The target was the bacterial thiamine biosynthesis protein ThiS: MNLIINGENREIIHSSTVLELLQELSLNPEITIVERNLEIVGKELYGNEPIAAGDAIEIIRFMGGG

The starting antibody Fv, numbered sequentially along its heavy (H:) and light (L:) chains, was: VH: QVQLQQSGPEDVKPGASVKISCKASGYPVKSKVAYWNWVKQSPGKGLEWLAHIDPYGTPTYNPSLKSRATLTVDKSSSTVYLELRSLTSEDSSVYYCARMPNRVFGPDTSYWGQGTTVTVSS VL: DIVMTQTPSSLPVSLGDQASISCRSSQSLVDSDGVNNLEWYLQKPGQSPKLLIYKASNRASGVPDRFSGSGSGTDFTLKISRVEAEDLGIYYCFQTYENPLTFGAGTKLELK

A model of the two together, with the target as the first chain:
């Protein structure tokens, strides 16, 4: 499926949830913050939050977390 | 294009408080996943980071200011507020709000307000 | 607190010169993902700071390729291959690894 991730179109092959998306992108869920379609996804919801084609995803990492 | 617009200059007396606003507009201003930073610059001096607020609404302060400052956000209007209390002449500075780069992927940049001059005079 | 030490404090140049500015941190800025949490900003007279480099070596959008950042860990360098008049101002390095976030004291790039 195609998503808009950080403003760029990306093809995602192996993922149906936010957690699986982070794993496919090789990102550490413990130090990332995800917004899907203008709503922040709580870390406890990553495993159950579905992704769909055309979703707008913004992914940042913590600032100053050492 | 994101634009940060800060409230106007403040002339106040020692011991007063000020509350500076910083409003984001433009694309993608509706995104909630951002850190909002405040940076101080005293006349003829360098930059000092003061505080940020994370996307969850949790502030972090430079230890030198945590007892005199409060950072709040109104997510519905994309506006951040910095309140400074018990002002002295050493607080006379330009205060900037900024969104600094922290994307995990893709091109990034920073966005800065125009600055707010605070003058504390007896 | 992480101390950021910039050298030199002032760098006189002629237009067309190469310029090099050093930034050293009191501890490593490399996080668990291998990212160097180091940025370079330019502040021109009367203006807000503007990002040049993030993650030690990535140019921000719209920044000319005559600017380059390098280094890792504790030692970082900003280079300008050919100084232009629009490059004059004060350069700051900035670490985002650990709170409180800290700037270097600045390097003023100015004409001889």
């Amino acid at each position: 499926m195609n998503l808009i991730i950080n403003g760029e179109n990306r093809e995602i092959i192996h993922s149906s949830t936010v957690l699986e998306l982070l794993q496919e992108l090789s990102l550490n869920p413990e130090i990332t913050i995800v917004e899907r379609n203008l709503e922040i996804v709580g870390k406890e919801l990553y495993g159950n939050e579905p992704i769909a084609a055309g979703d707008a995803i913004e992914i940042i990492r913590f600032m100053g977390g050492g | 294009q994101v634009q940060l617009q800060q409230s106007g200059p403040e002339d106040v007396k020692p011991g007063a408080s000020v509350k500076i606003s910083c409003k984001a507009s433009g694309y993608p201003v509706k995104s909630k996943v951002a850190y909002w930073n405040w940076v101080k610059q005293s006349p003829g001096k360098g930059l000092e980071w003061l505080a940020h607020i994370d996307p969850y609404g949790t502030p972090t302060y430079n230890p030198s200011l945590k007892s005199r400052a409060t950072l709040t956000v109104d997510k519905s209007s994309s506006t951040v507020y910095l309140e400074l209390r018990s002002l002295t002449s050493e607080d006379s500075s330009v205060y900037y709000c900024a969104r600094m780069p922290n994307r995990v992927f893709g091109p990034d940049t920073s966005y800065w307000g125009q600055g707010t001059t605070v003058t504390v005079s007896s | 607190d992480i101390v950021m030490t910039q050298t030199p404090s002032s760098l006189p140049v002629s237009l067309g010169d190469q310029a090099s500015i050093s930034c050293r941190s009191s501890q490593s800025l490399v996080d668990s993902d291998g990212v160097n949490n180091l940025e370079w900003y330019l502040q021109k007279p009367g203006q807000s700071p503007k990002l040049l480099i993030y993650k030690a070596s990535n140019r921000a959008s719209g920044v000319p390729d005559r600017f380059s950042g390098s280094g890792s860990g504790t030692d970082f360098t900003l280079k300008i291959s050919r100084v232009e008049a629009e490059d004059l101002g004060i350069y700051y390095c900035f670490q985002t690894y650990e709170n409180p976030l800290t700037f270097g004291a600045g390097t003023k790039l100015e004409l001889k």

Every structure and binding outcome here was predicted by computer, and none was measured.

In the first round, swapping H:tyrosine 35 to tryptophan and L:aspartate 31 to methionine left predicted binding essentially unchanged. Residues without a prefix belong to the target, and here the larger ring traded Ile60 for Ile33 while keeping Phe62 and Met63. L:Met31 could not make the old salt bridge to Arg61, but L:Asp33 took it over, perhaps covering the loss. The starting design remained the incumbent, our best so far.

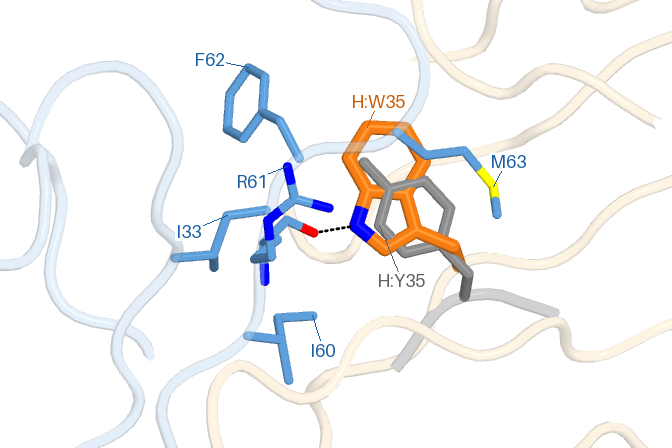
H:tyrosine 35 to tryptophan near the target's Ile33, Ile60, Phe62 and Met63, with the old side chain gray, the new one orange and target residues blue. Here and below, any dashes link polar atoms that lie close in one sampled model; the text goes by what most predictions agree on, which may be fewer bonds.

With H:valine 104 to leucine and L:asparagine 99 to leucine, the complex was predicted to form about as readily. H:Leu104 kept the backbone hydrogen bond to Ile59 and the contacts with Leu27, Ile60 and Arg61, and also reached Thr32. L:Leu99 still lay against Gly64, though without the hydrogen bonds. Neither swap was retained.

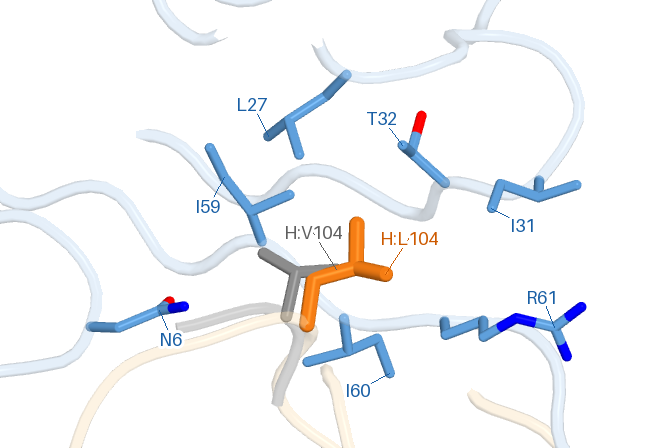
H:valine 104 to leucine near the target's Leu27, Thr32, Ile59 and Ile60.

The variant with H:proline 55 to leucine and H:valine 104 to isoleucine was a far weaker predicted binder than the incumbent. H:Leu55 still met Ile33, but H:Ile104 lost Leu27 and the whole pose shifted. Isoleucine may have fitted less well than valine or leucine, or removing the rigid proline may have altered its loop. The pair left that question open.

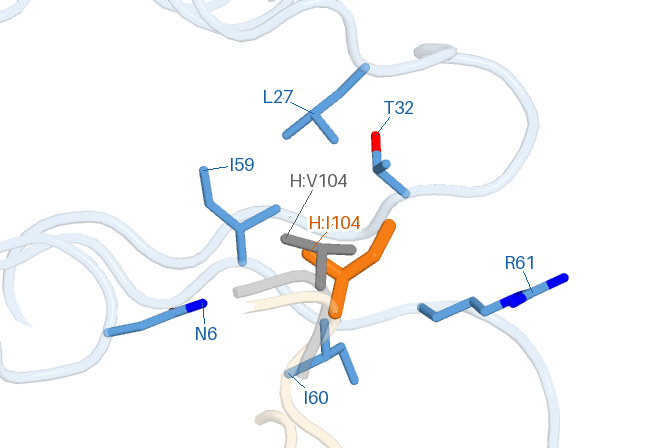
H:valine 104 to isoleucine near the target's Leu27, Ile59, Ile60 and Arg61.

Predicted binding after H:tyrosine 35 to phenylalanine and L:aspartate 33 to asparagine improved. Losing the hydroxyl cost a hydrogen bond to the Met63 backbone, but the ring now touched Ile33 as well as Ile60, Phe62 and Met63, a greasy patch that plausibly suited it. L:Asp33 had only grazed the target, whereas the neutral asparagine rested against Leu27 and hydrogen-bonded to the Asn28 backbone. Both swaps went into the new incumbent.

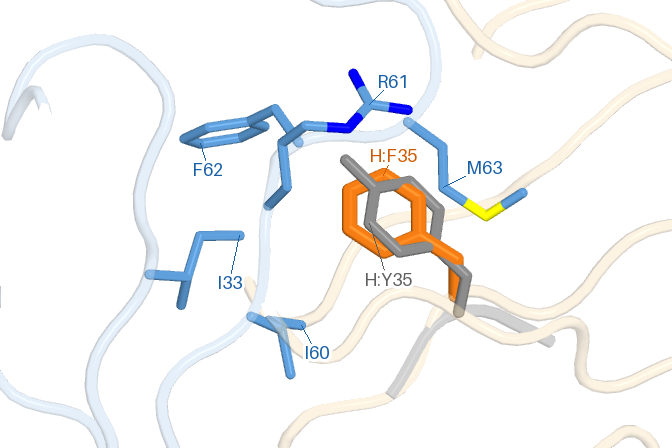
H:tyrosine 35 to phenylalanine near the target's Ile33, Ile60, Phe62 and Met63.

Swapping L:asparagine 33 to aspartate and L:asparagine 37 to alanine weakened modelled binding. The restored aspartate gave up the Leu27 contact and the Asn28 bond, as one might expect of a carboxylate that cannot donate a hydrogen bond. Alanine, meanwhile, was too short to keep the bond to Arg61. Either loss could have mattered, and the incumbent stayed.

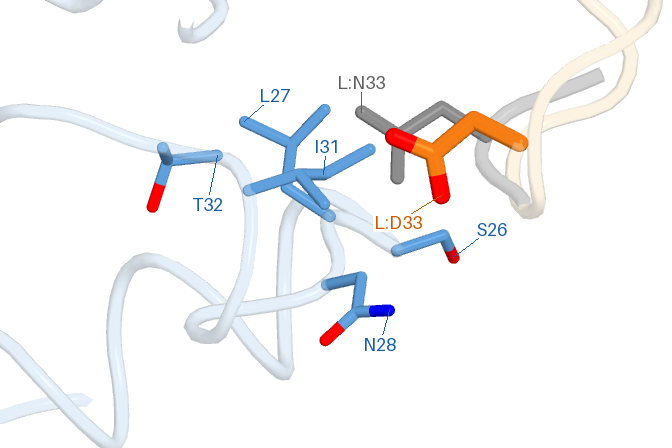
L:asparagine 33 to aspartate near the target's Leu27, Asn28 and Ile31.

Given H:valine 33 to tyrosine, H:phenylalanine 35 to methionine, L:asparagine 37 to tyrosine and L:leucine 101 to serine, the complex was expected to form much less readily. H:Tyr33 hydrogen-bonded to Glu58 but abandoned Glu35, Ile40 and Ile60, and its neighbours H:Ser31 and H:Lys32 lost their hydrogen bonds to Glu35. H:Met35 lost Ile33 and Met63, L:Tyr37 touched Arg61 without bonding to it, and L:Ser101 gained a bond to the Gly65 backbone. Crowding at H:33 was a plausible cause, though no swap was isolated.

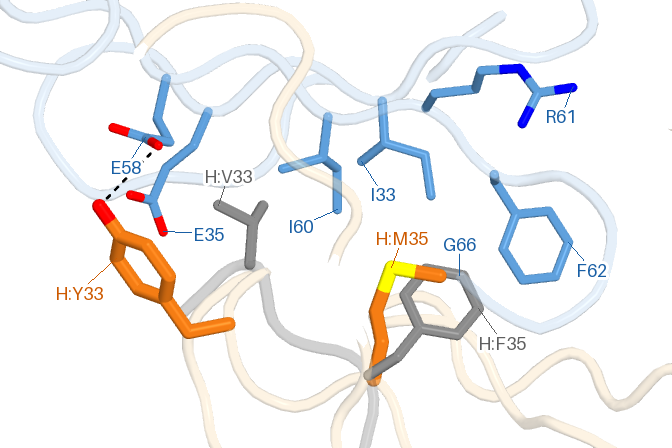
H:phenylalanine 35 to methionine and H:valine 33 to tyrosine near the target's Glu35, Glu58, Ile60 and Phe62.

The variant carrying H:valine 33 to alanine, H:asparagine 102 to glutamine, L:asparagine 37 to valine and L:asparagine 99 to leucine was a stronger predicted binder. The small H:Ala33 gave up Ile40 but kept Glu35, Glu58 and Ile60. H:Gln102 left Ile60 while preserving the backbone bond to Arg61 and the Met63 contact. L:Val37 leaned on Arg61 without a hydrogen bond, and L:Leu99 stayed against Gly64. These contacts did not readily explain the gain, but all four swaps were carried forward.

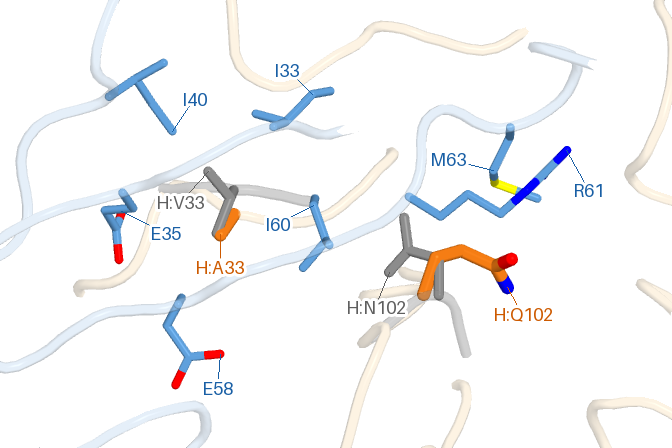
H:valine 33 to alanine and H:asparagine 102 to glutamine near the target's Glu35, Ile60, Arg61 and Met63.

Computed binding after H:alanine 33 to tryptophan and H:phenylalanine 105 to serine deteriorated sharply. The tryptophan reached Ile40 but left Glu58 and Ile60, and H:Lys32 again lost its backbone bond to Glu35. H:Ser105 kept the backbone bond to Asn6 but had no ring to cover Leu25 and Leu27. Too much bulk at one site and too little at the other could both have contributed.

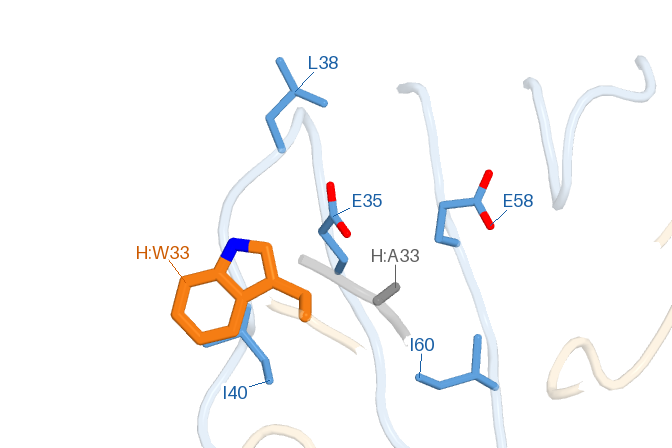
H:alanine 33 to tryptophan near the target's Glu35, Ile40, Glu58 and Ile60.

Swapping L:valine 37 to glycine and L:leucine 99 to asparagine left predicted binding about where it was. Glycine all but lost Arg61, which picked up a hydrogen bond from H:Gln102, and asparagine touched Gly64 just as leucine had. Neither light-chain side chain seemed essential, and the incumbent kept its valine and leucine.

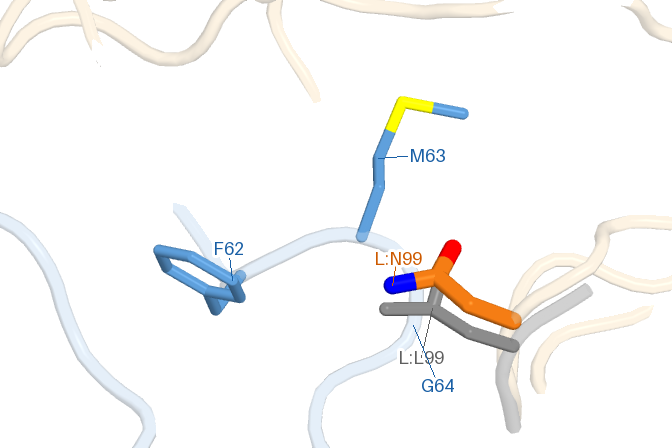
L:leucine 99 to asparagine near the target's Phe62, Met63 and Gly64.

With H:proline 101 to valine alone, the complex was predicted to form more readily. Both residues merely brushed Ile60, so direct contact did not explain the result. Replacing proline frees the backbone, which may have let this third heavy-chain loop settle better, and H:Phe105 did regain a contact with Arg10. This design became the incumbent.

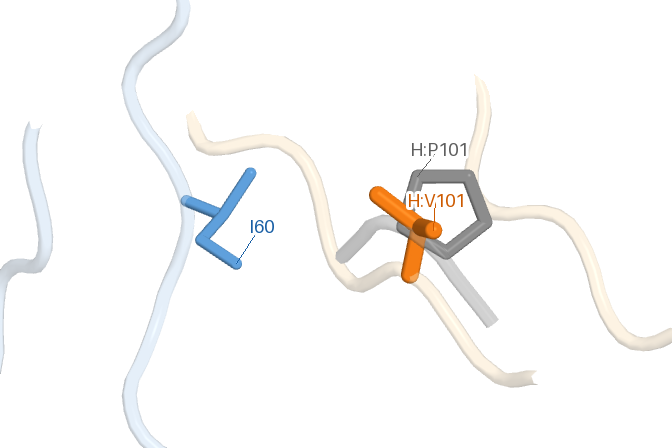
H:proline 101 to valine beside the target's Ile60.

The H:phenylalanine 35 to methionine variant was hardly different from the incumbent in predicted binding. Methionine kept Phe62 and Met63 while letting go of Ile33 and Ile60. An aromatic ring therefore seemed optional, and this swap alone was unlikely to explain the drop in round six. The phenylalanine stayed.

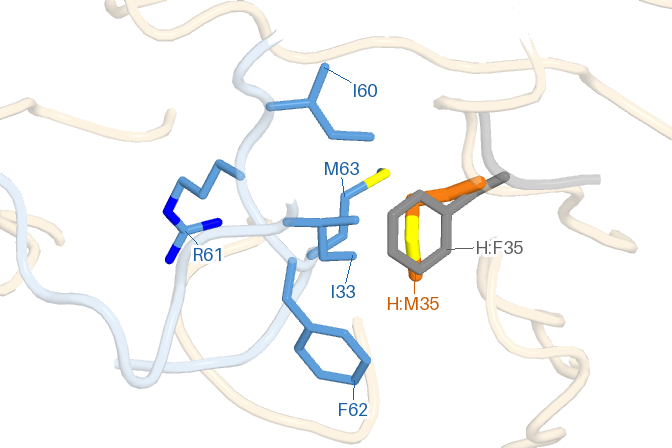
H:phenylalanine 35 to methionine near the target's Ile33, Ile60, Phe62 and Met63.

Modelled binding after H:glutamine 102 to tyrosine and H:arginine 103 to leucine deteriorated. The tyrosine kept the backbone bond to Arg61 but lay against that residue in place of glutamine's additional hydrogen bond. L:Asp31 lost its salt bridge to Arg61, and H:His52 lost its bond to the Met63 backbone. H:Leu103 still touched Asn6 but could not pair with Glu58. With salt bridges lost on both chains, either swap could have been responsible.

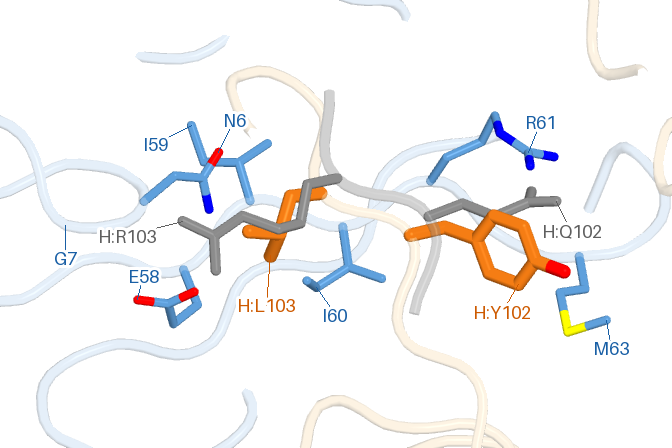
H:glutamine 102 to tyrosine and H:arginine 103 to leucine near the target's Asn6, Glu58, Arg61 and Met63.

Swapping H:lysine 30 to alanine and H:aspartate 54 to serine made no real difference to predicted binding. Alanine touched Leu38 as lysine had, while serine drew back from Phe62. Neither original charge had been in a salt bridge with the target, which may be why both seemed dispensable. The incumbent was unchanged.

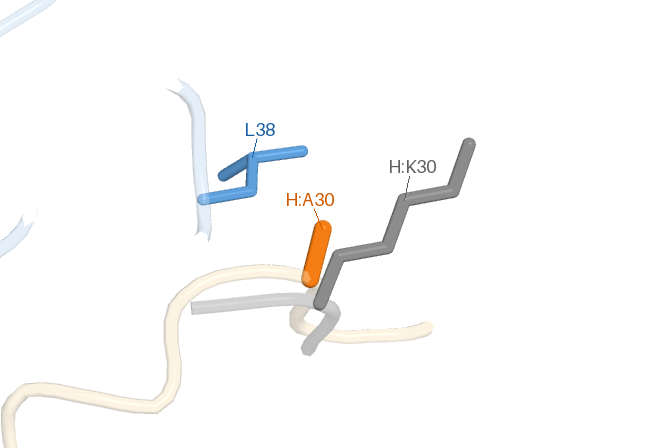
H:lysine 30 to alanine beside the target's Leu38.

After H:arginine 103 to serine, the complex was expected to form about as readily. The salt bridge to Glu58 disappeared, along with most of the Asn6 contact. That bridge apparently contributed little, which shifted suspicion for round twelve toward the tyrosine. The arginine was kept.

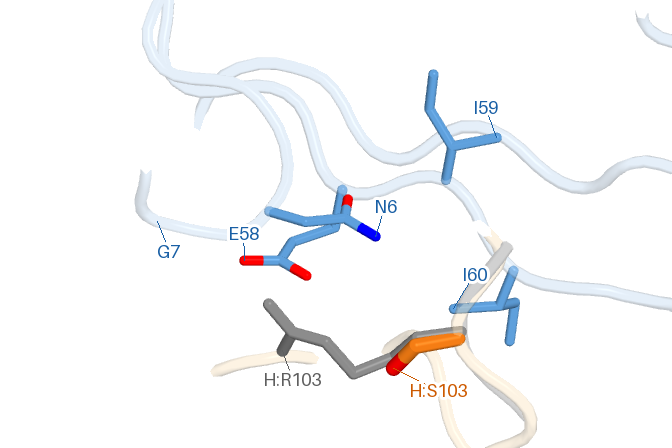
H:arginine 103 to serine near the target's Asn6 and Glu58.

The L:serine 32 to aspartate variant matched the incumbent in computed binding. Both residues touched Asn28 and hydrogen-bonded to it. A small polar side chain seemed sufficient, with or without a charge, and the serine remained.

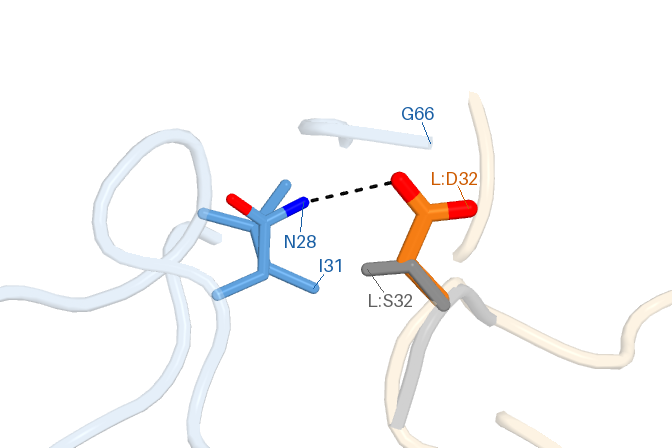
L:serine 32 to aspartate near the target's Asn28 and Ile31.

Predicted binding after H:alanine 34 to serine, H:phenylalanine 35 to arginine, H:asparagine 37 to alanine and L:tyrosine 97 to phenylalanine fell steeply. H:34 and H:37 had made little contact before and gained none. L:Phe97 held on to Gly66 but lost the backbone bond to Gly65. H:Arg35 bonded to the Arg61 backbone while giving up Ile33, Ile60 and Phe62. A charge placed in that hydrophobic patch was the likeliest cause, although it was not tested alone.

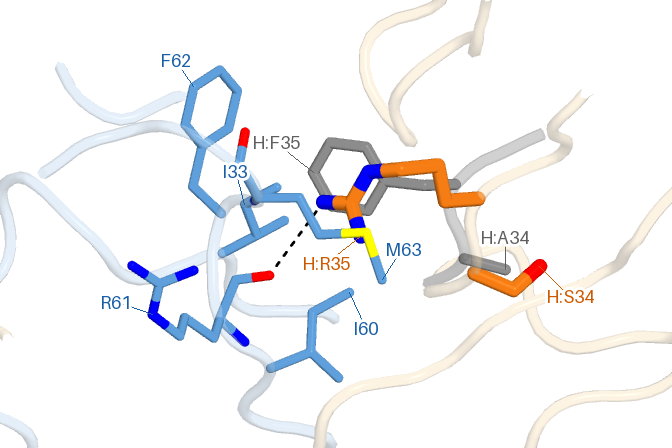
H:phenylalanine 35 to arginine and H:alanine 34 to serine near the target's Ile33, Ile60, Arg61 and Phe62.

Swapping H:phenylalanine 35 to isoleucine and H:proline 55 to phenylalanine weakened predicted binding. The shorter, branched isoleucine lost Ile60 and also Phe62, which the tolerated methionine had kept. H:Phe55 held Ile40 but left Ile33, as did the neighbouring H:Tyr56. Both swaps thinned the hydrophobic contact, so neither could be singled out.

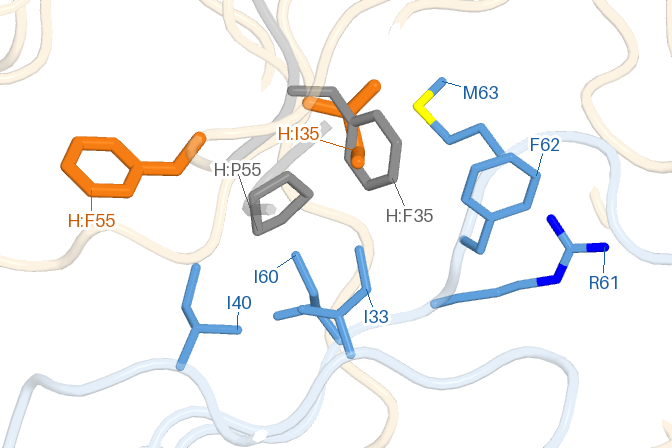
H:phenylalanine 35 to isoleucine and H:proline 55 to phenylalanine near the target's Ile33, Ile40, Ile60 and Phe62.

With H:glutamine 102 to tryptophan, the complex was predicted to form less readily. Like the earlier tyrosine, the ring kept the backbone bond and lay against Arg61 and Met63, but lost glutamine's extra hydrogen bond. Once more, the salt bridge from L:Asp31 to Arg61 and the bond from H:His52 to Met63 disappeared. This single swap suggested that a large ring here disturbed the surrounding polar network.

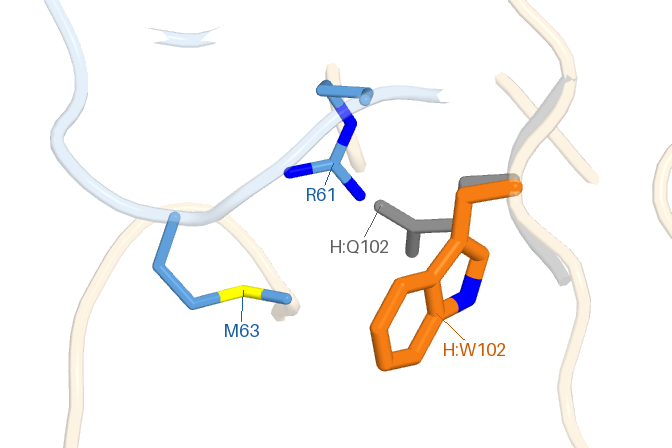
H:glutamine 102 to tryptophan near the target's Arg61 and Met63.

The best design overall was the incumbent from round ten, with a confidently modelled interface and far better predicted binding than the start. It carried H:Ala33, H:Phe35, H:Val101, H:Gln102, L:Asn33, L:Val37 and L:Leu99.

Its sequence was: VH: QVQLQQSGPEDVKPGASVKISCKASGYPVKSKAAFWNWVKQSPGKGLEWLAHIDPYGTPTYNPSLKSRATLTVDKSSSTVYLELRSLTSEDSSVYYCARMVQRVFGPDTSYWGQGTTVTVSS VL: DIVMTQTPSSLPVSLGDQASISCRSSQSLVDSNGVNVLEWYLQKPGQSPKLLIYKASNRASGVPDRFSGSGSGTDFTLKISRVEAEDLGIYYCFQTYELPLTFGAGTKLELK

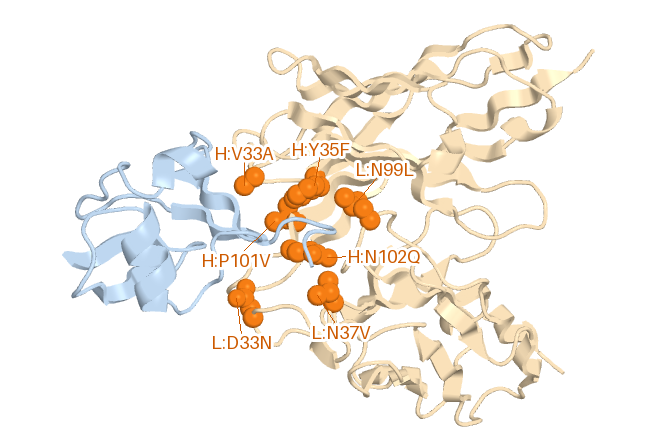
The whole final complex, with the target pale blue, the binder pale orange and the side chains that differ from the start shown as orange spheres.

So what did this target want? The predictions favored a largely nonpolar side chain at H:35, long enough to reach Phe62 and Met63, and a small one at H:33 beside Glu35. They favored a slim amide at H:102 and an acidic partner for Arg61, supplied by L:Asp31. The best design also had valine rather than proline at H:101, H:Val104 bonded to the Ile59 backbone, H:Phe105 covering Leu25 and Leu27, and L:Asn33 bonded to the Asn28 backbone. Its third light-chain loop held the target's glycine tail, mainly through backbone bonds.

The predictions were tolerant of the changes tried at H:30, H:54, L:32 and L:99, and of serine at H:103. They argued most directly against a large ring at H:102. With less certainty, because those swaps came in combinations, they also disfavored bulk at H:33, arginine at H:35, replacing H:Pro55, isoleucine at H:104 and removing the ring at H:105.